Substitutions in a nanobody designed against a cyanobacterial DUF2288 protein

The target was a DUF2288 domain-containing protein from Cyanobacteriota.

Target sequence: MSDLRAELTQSVDEAEWEWLIPHVQRDAVILVTPGLSLVDVGEALASDNSQSVQQWIDEQLITKPSIDQVGKWNGDRQKRFHTLILQPFVLVQEIAA

Starting nanobody, numbered sequentially along the chain: QVQLVESGGGSVQPGESLRLSCQASGRLSDFFALAWYRQAPGKQRELVARIVGTVLITYGDSAWGRFTISRDNTRNTVYLQMTSLNVEDTAVYYCNGKRLDLPGGITLGEYWGRGTQVTVSS

Here is the predicted structure of the unmutated complex.
Amino acid sequence: MSDLRAELTQSVDEAEWEWLIPHVQRDAVILVTPGLSLVDVGEALASDNSQSVQQWIDEQLITKPSIDQVGKWNGDRQKRFHTLILQPFVLVQEIAA
Amino acid sequence: QVQLVESGGGSVQPGESLRLSCQASGRLSDFFALAWYRQAPGKQRELVARIVGTVLITYGDSAWGRFTISRDNTRNTVYLQMTSLNVEDTAVYYCNGKRLDLPGGITLGEYWGRGTQVTVSS
Repeated sequence: MSDLRAELTQSVDEAEWEWLIPHVQRDAVILVTPGLSLVDVGEALASDNSQSVQQWIDEQLITKPSIDQVGKWNGDRQKRFHTLILQPFVLVQEIAA
Repeated sequence: QVQLVESGGGSVQPGESLRLSCQASGRLSDFFALAWYRQAPGKQRELVARIVGTVLITYGDSAWGRFTISRDNTRNTVYLQMTSLNVEDTAVYYCNGKRLDLPGGITLGEYWGRGTQVTVSS
């Protein structure tokens, strides 16, 4: 495990949707599909692995939250997400129920 | 149109210091990653230093302990402070930036400066 990955793993946190709303409004939230590791995405963004990032974008495994998703979550503001802050962005992933 | 422009290169003697600057034409805060790379004649380009967000810093093996990367978003500038320079540090130094553009979906943008020459010779 690299030092970068260890630091990213320690930086993963949890937040309620309500906390994320301002970041959605500034177009800074990146949604990570449940099948993909939040730390893997953070590590690829933080390194020279642009190939994986591009592949995940092309396959829609990392996306911008859709209008429908935001509308749904606005009705459940205490819904929880795993978060990883890579300023200016916040990577988020739904917590499995 | 985003541009990155390096400055501060030049010729120095072994043991001396230089500070490189990279000025962004847009907002530096839009980049999630900023880095310095270098390429010596006949060698592959190598990472010198990278800062991700505001706090995650990685140094290449050749730079560790001698070089410091920093960013100043208010001046739209990223810096590379180089100390204890030796002849093996002679290279073209490139500023690099990565950002994600989200308004129309996610697009990964990677931007390179044209480079600044650093020459260390006695």

None of these binders was made or assayed, so every structure and every effect on binding is a prediction.

The first design carried L102S in the binder's CDR3, where the leucine had packed against target D27 and F89 and made a backbone hydrogen bond to target K64. Predicted affinity decreased, and the starting sequence remained the running best. The serine could not be placed with confidence. It has the same backbone as leucine, so the missing nonpolar side chain was the likelier cause.

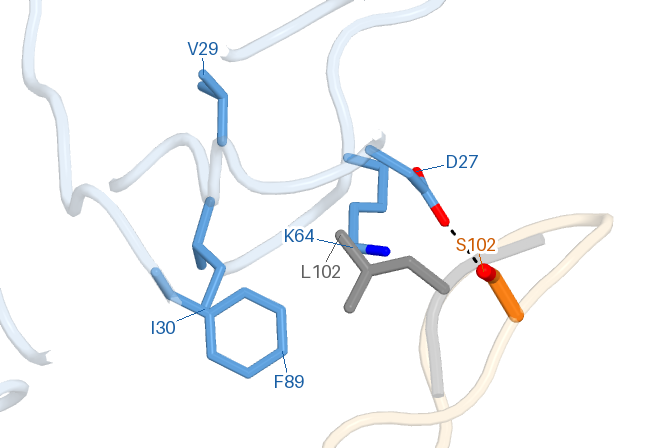
L102S near target D27, I30, K64 and F89, with the old side chain in gray, the new one in orange and target residues in blue. Only one of the repeated predictions is pictured each time, with dashes for its possible hydrogen bonds; a bond that most other predictions lack is treated as absent in the text.

In CDR1, F32L replaced a ring that lay against target L45 and F89. The substitution was predicted to be harmless but brought no gain, and it was not kept. Leucine reached the same target residues, suggesting that this spot did not strictly need an aromatic ring.

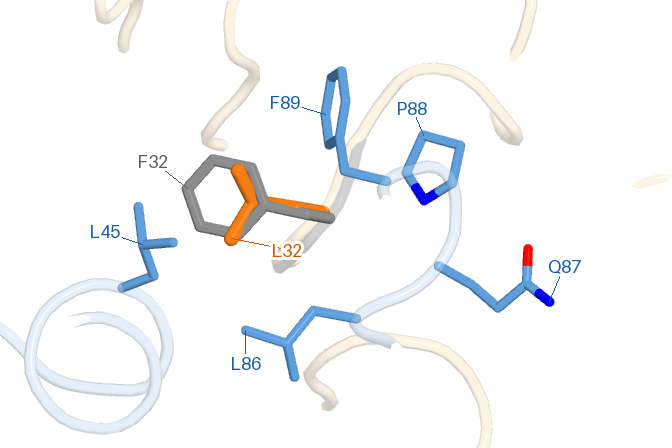
F32L beside target L45, L86 and F89.

L100F altered a CDR3 leucine that touched target I30 and F89. It was predicted to boost binding greatly and became the running best. Phenylalanine kept those contacts and added target L45, probably filling this hydrophobic patch more completely. Elsewhere, binder L56 reached target L4, and binder K98 traded its hydrogen bond with target S50 for one with the backbone of target L45.

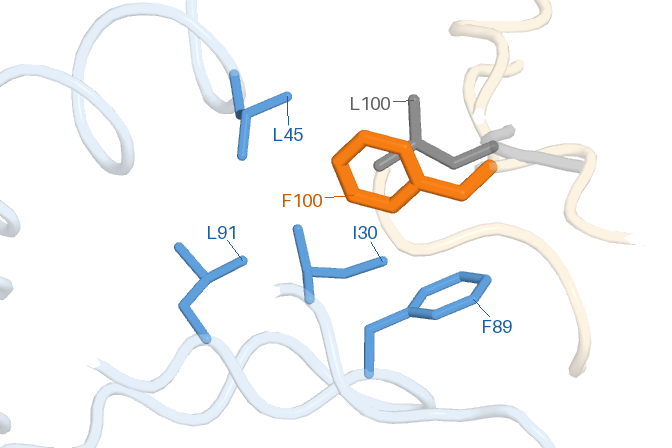
L100F among target I30, L45, F89 and L91.

K98Q/L102N changed two CDR3 residues. Binder K98 had hydrogen-bonded to the backbone of target L45 and S47, while binder L102 had packed on target D27, I30 and F89 and bonded to K64 through its backbone. This design was far inferior by the score. Those contacts gave way to hydrogen bonds from binder Q98 to target D48 and from binder N102 to target D27, and binder E110 came close to the similarly charged target D48. Lost packing and charge repulsion may both have mattered.

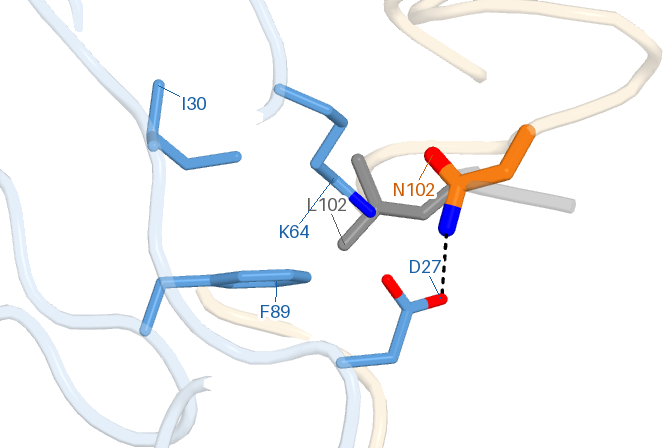
L102N with target D27, I30, K64 and F89.

Further along CDR3, L108Q replaced a leucine resting on target S50 and V53. Predicted affinity fell sharply. Glutamine still touched target V53 and hydrogen-bonded to the backbone of S50, but binder I106 lost target I57 and binder K98 lost its bond to target L45. A polar amide gives up favorable contact with water when buried, and the new bond apparently did not repay that cost and the loosened packing.

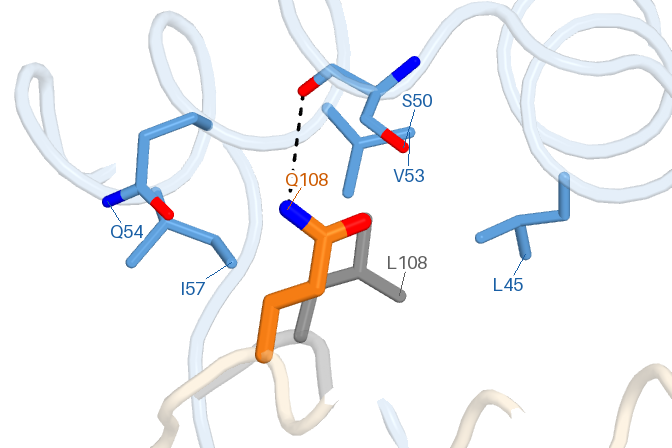
L108Q next to target S50, V53, Q54 and I57.

R50Y removed a CDR2 arginine that formed a salt bridge with target D48, packed on A46 and S47, and hydrogen-bonded to the A46 backbone. The change was predicted to be very harmful. Tyrosine kept only the packing on target A46, and binder K98 lost its bond to target L45. The lost charge was not necessarily to blame, since a broad, stiff ring may simply have fitted poorly beside target S47.

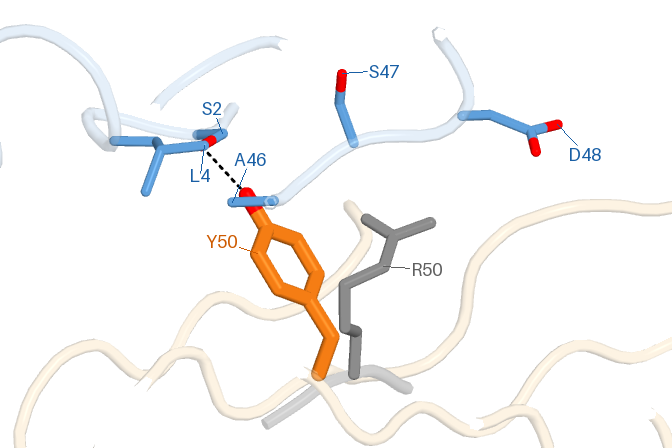
R50Y near target A46, S47 and D48.

L34V/P103A paired a CDR1 residue that had no steady target contact with a CDR3 proline that only grazed target D27 and K64. The design was superior by the score, and both substitutions joined the running best. Binder V34 stayed off the target, and A103 just brushed target K64. Binder T54 gained packing on target Q87, while binder L102 lost target F89. These contacts did not explain the gain, though a shift in loop shape was possible.

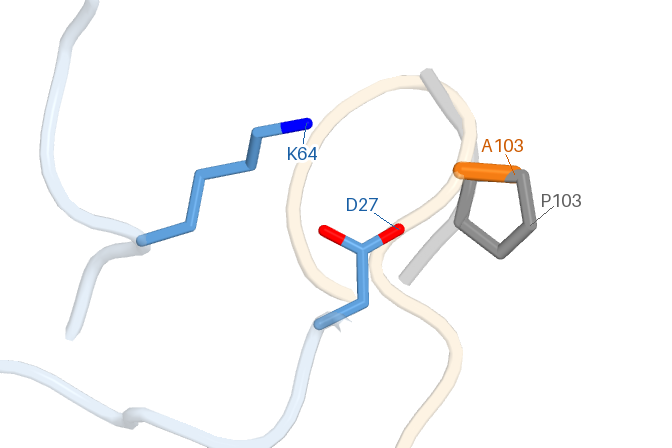
P103A alongside target D27 and K64.

S29A took the hydroxyl from a CDR1 serine that lightly brushed target P88. Predicted affinity was essentially unchanged, so serine stayed. Alanine made the same faint contact, as might be expected at the edge of an interface, and a new hydrogen bond from binder E110 to target S50 brought no evident benefit.

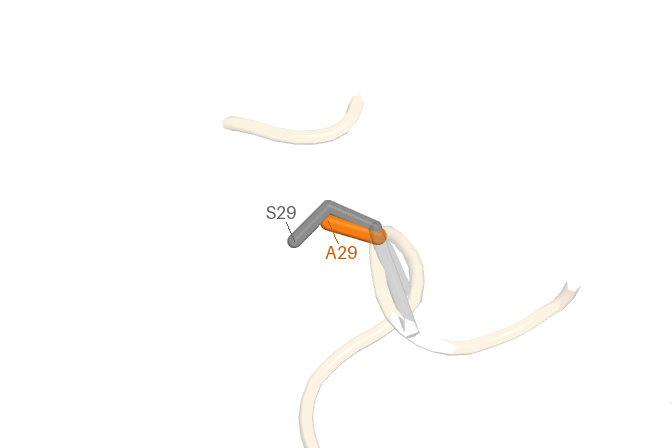
S29A, with no target residue close enough to be drawn.

L102A/L108Y shrank one CDR3 leucine and enlarged another. Binder L102 had packed on target D27, I30 and K64, with its backbone bond to K64, and binder L108 on target S50 and V53. Together the substitutions were predicted to diminish binding severely. Neither new residue had a reliable modelled position. Alanine probably gave up useful packing, and tyrosine may have crowded the target helix, but their effects could not be separated.

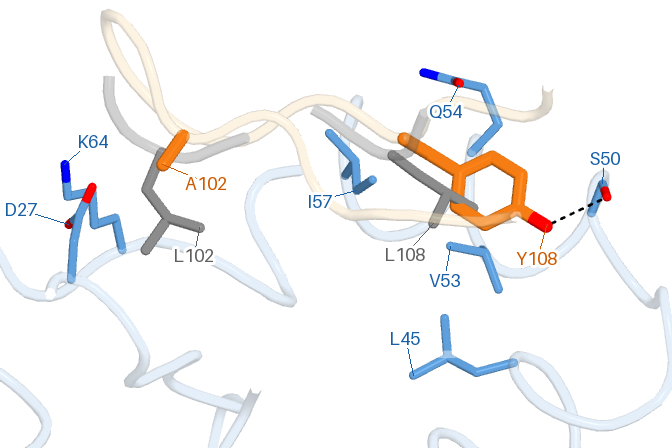
L102A/L108Y with target D27, S50, V53, I57 and K64.

F32Y/F100L altered the binder's phenylalanines on the hydrophobic patch, where F32 touched target L45, L86 and F89, and F100 touched target I30, L45 and F89. A large drop in predicted affinity followed. Binder Y32 lost target L86, binder L100 held only target F89, and binder L102 no longer packed on target K64. Undoing the earlier gain at position 100 probably accounted for much of this, leaving the effect of tyrosine uncertain.

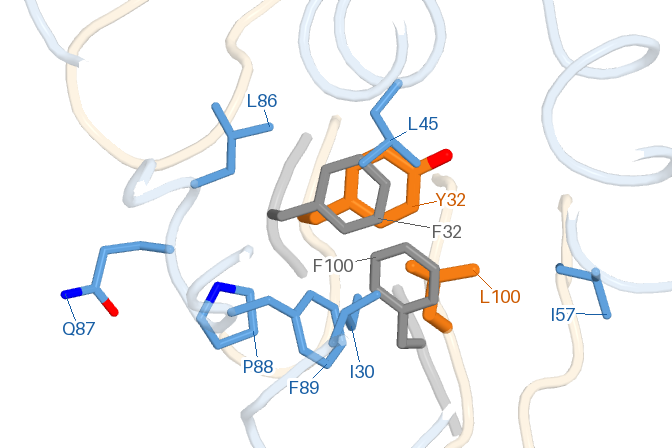
F32Y/F100L against target I30, L45, L86 and F89.

L56R/L108K put positive charges in place of two binder leucines. L56 in CDR2 had lain against target L4, E7 and L8, and L108 against target S50 and V53. The pair was predicted to be strongly harmful, and neither side chain could be positioned confidently. Although target E7 offered an opposite charge, both sites included nonpolar surface, where burying a charge would likely be costly.

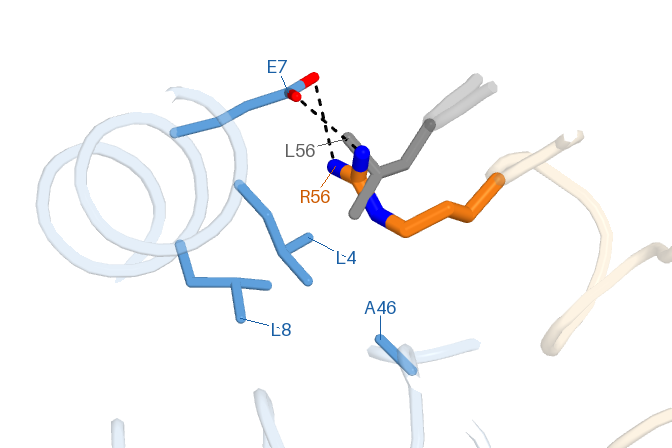
L56R near target L4, E7, L8 and A46.

D30H/F31P/V52R spanned CDR1 and CDR2. Binder D30 had skimmed target P88 and F89, binder F31 had skimmed target Q87 and P88, and binder V52 had packed on target A46. By the score, the design was greatly inferior. The placement of all three new residues was uncertain. Proline could have distorted CDR1, or arginine could have been too large for the space at target A46.

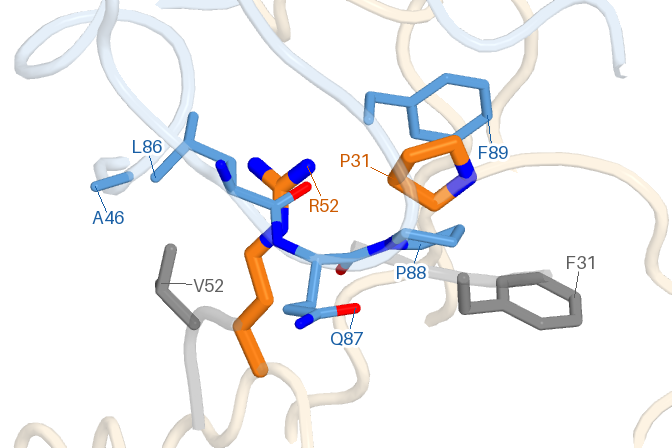
F31P and V52R, overlaid on the earlier design's pose, with target A46, L86, Q87, P88 and F89.

Next came R50Y/L56I/F100Y. Binder R50 had engaged target A46, S47 and D48, binder L56 had covered target L4, E7 and L8, and binder F100 had sat on target I30, L45 and F89. Predicted binding was greatly diminished. Binder Y50 packed on target L4 and A46, while I56 made only glancing contacts. Binder Y100 bonded to the backbone of target L45 and gained V53 but lost I30, and binder Y37 lost its hydrogen bond to target D48. R50Y had been predicted harmful alone, so the other substitutions could not be judged individually.

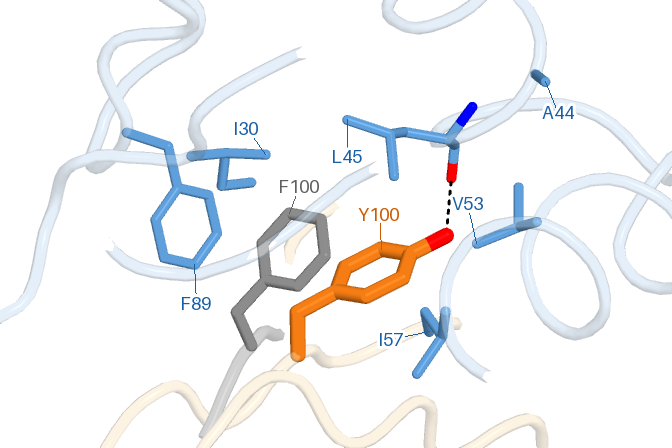
F100Y amid target I30, L45, V53 and F89.

R50I/V52A replaced the CDR2 arginine at target A46, S47 and D48, along with the valine on target A46. The combination was predicted to be harmless, without improving on the running best, and was set aside. Binder I50 packed on target A46 and S47, A52 retained target A46, and binder L47 picked up target D48. The salt bridge was gone, as were the bonds from binder K98 to the target backbone, so these appeared dispensable here. Unlike tyrosine, isoleucine preserved contact with target S47, which suggested that fit mattered more than charge at position 50.

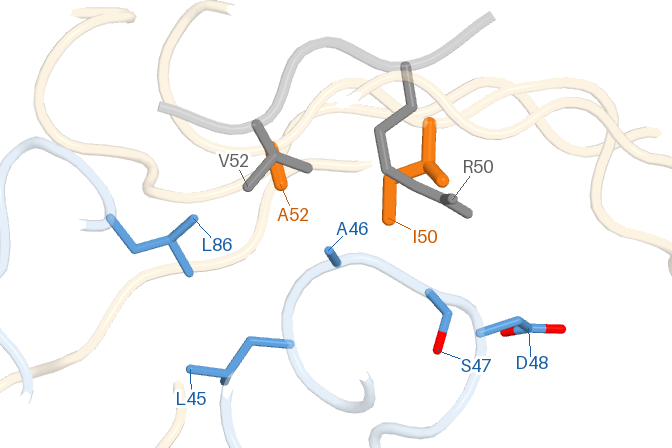
R50I/V52A beside target A46, S47 and D48.

V52A/I106L/G109L involved the binder valine on target A46, a CDR3 isoleucine on target I30, I57 and T63, and a CDR3 glycine with no steady target contact. Predicted affinity increased, and all three substitutions entered the running best. Binder A52 still touched target A46, and L106 kept the isoleucine's contacts while adding target I62. Binder L109 stayed clear of the target, and binder K98 lost its bond to target L45. Leucine's different branching may have suited the site at 106, but no design tested that substitution alone.

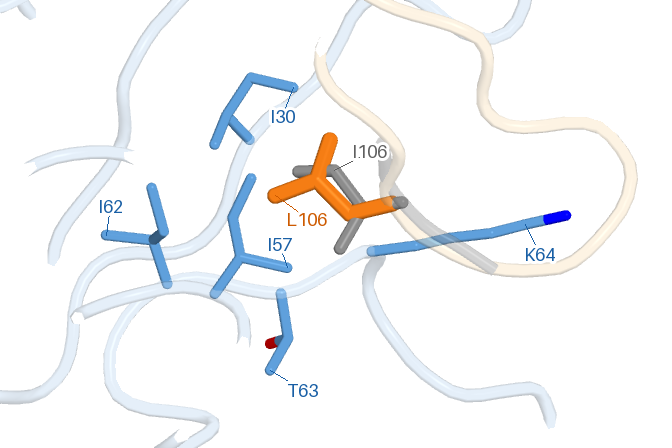
I106L among target I30, I57, I62 and T63.

V55T added polarity to a CDR2 position with no lasting contact with the target. It was predicted to neither boost nor diminish binding appreciably, and valine was retained. Threonine is similar in shape and likewise made no steady contact, which probably explained the indifference.

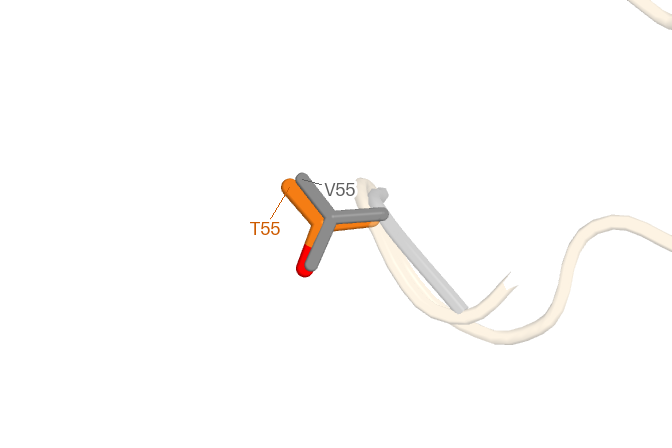
V55T, with no target residue near enough to show.

G53S/F100W enlarged a CDR2 glycine that grazed target L86 and Q87, and the CDR3 phenylalanine now packed on target I30, L45, V53 and F89. Predicted affinity decreased steeply. No dependable pose emerged for either residue. Tryptophan may have overfilled the space that phenylalanine occupied, or serine may have disturbed a backbone shape that favored glycine.

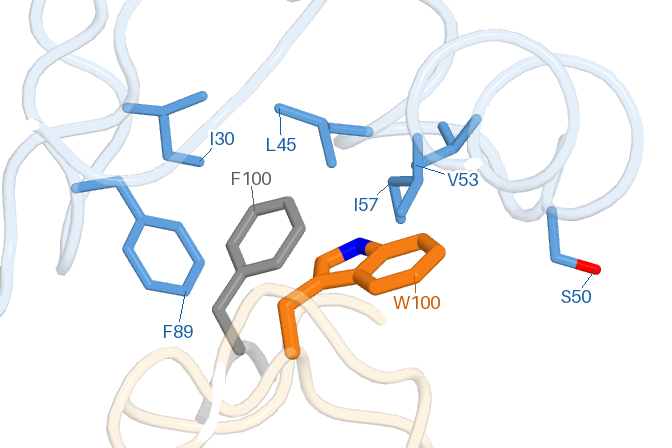
F100W with target I30, L45, V53 and F89.

F32W/G53E/L56I changed the binder ring on target L45, L86 and F89, the glycine near target L86 and Q87, and the leucine on target L4, E7 and L8. The design was predicted to bind much more weakly. Binder W32 exchanged target L86 for D48, E53 packed on target L86 and bonded to the Q87 backbone, and I56 touched target L4 and A46 but lost E7 and L8. Binder K98 gained a salt bridge to target D48 but lost its bond to S47, and binder T54 left target Q87. The new polar contacts apparently could not offset the disturbed packing.

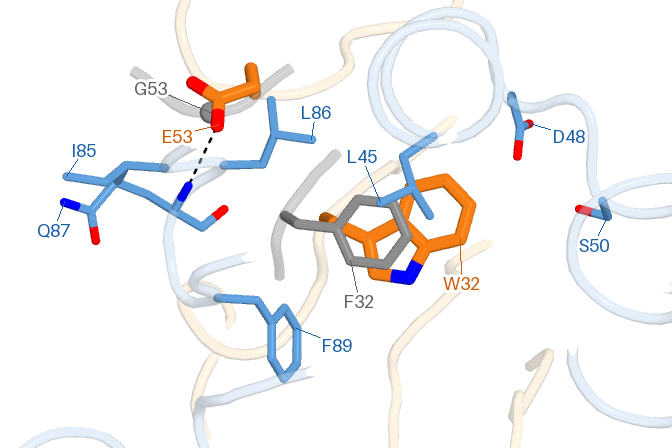
F32W/G53E near target L45, D48, L86, Q87 and F89.

The best design overall carried L34V/V52A/L100F/P103A/I106L/G109L. It was far superior to the start by the score, and its interface was predicted with confidence.

Final nanobody: QVQLVESGGGSVQPGESLRLSCQASGRLSDFFAVAWYRQAPGKQRELVARIAGTVLITYGDSAWGRFTISRDNTRNTVYLQMTSLNVEDTAVYYCNGKRFDLAGGLTLLEYWGRGTQVTVSS

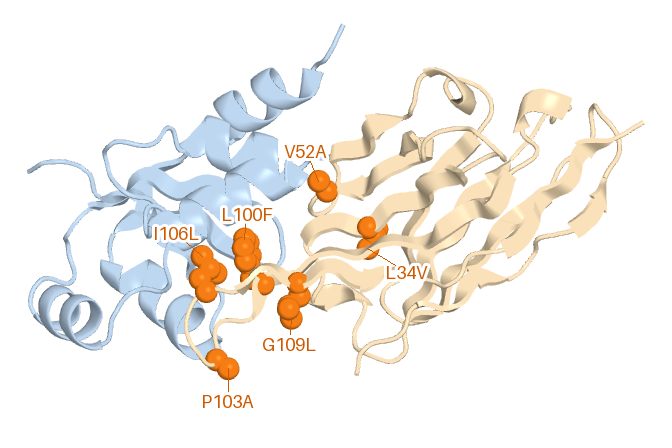
The whole final complex, with the target in pale blue, the binder in pale orange and side chains that differ from the start as orange spheres.

The predictions favored a binder that covered the hydrophobic patch at target I30, L45, V53 and F89 with well-fitted nonpolar side chains. Phenylalanine at binder position 100 gave the clearest gain, while designs with tyrosine or tryptophan there scored poorly, always alongside other substitutions. Binder position 32, on target L45, L86 and F89, accepted phenylalanine or leucine. Leucines were favored around this center: binder 102 on target D27 and K64, binder 106 on target I30, I57, I62 and T63, binder 108 on target S50 and V53, and binder 56 on target L4, E7 and L8.

At target A46, S47 and D48, the best design used a small residue at binder 52 and polar contacts from binder Y37, R50 and K98. Isoleucine could stand in at 50 when paired with A52, whereas tyrosine was disfavored. The predictions argued against making the leucines at 102 and 108 polar and, less firmly because the substitutions came in groups, against replacing binder L56 or G53 or putting arginine at 52. Across these designs, new hydrogen bonds and salt bridges did not appear to compensate for lost nonpolar packing.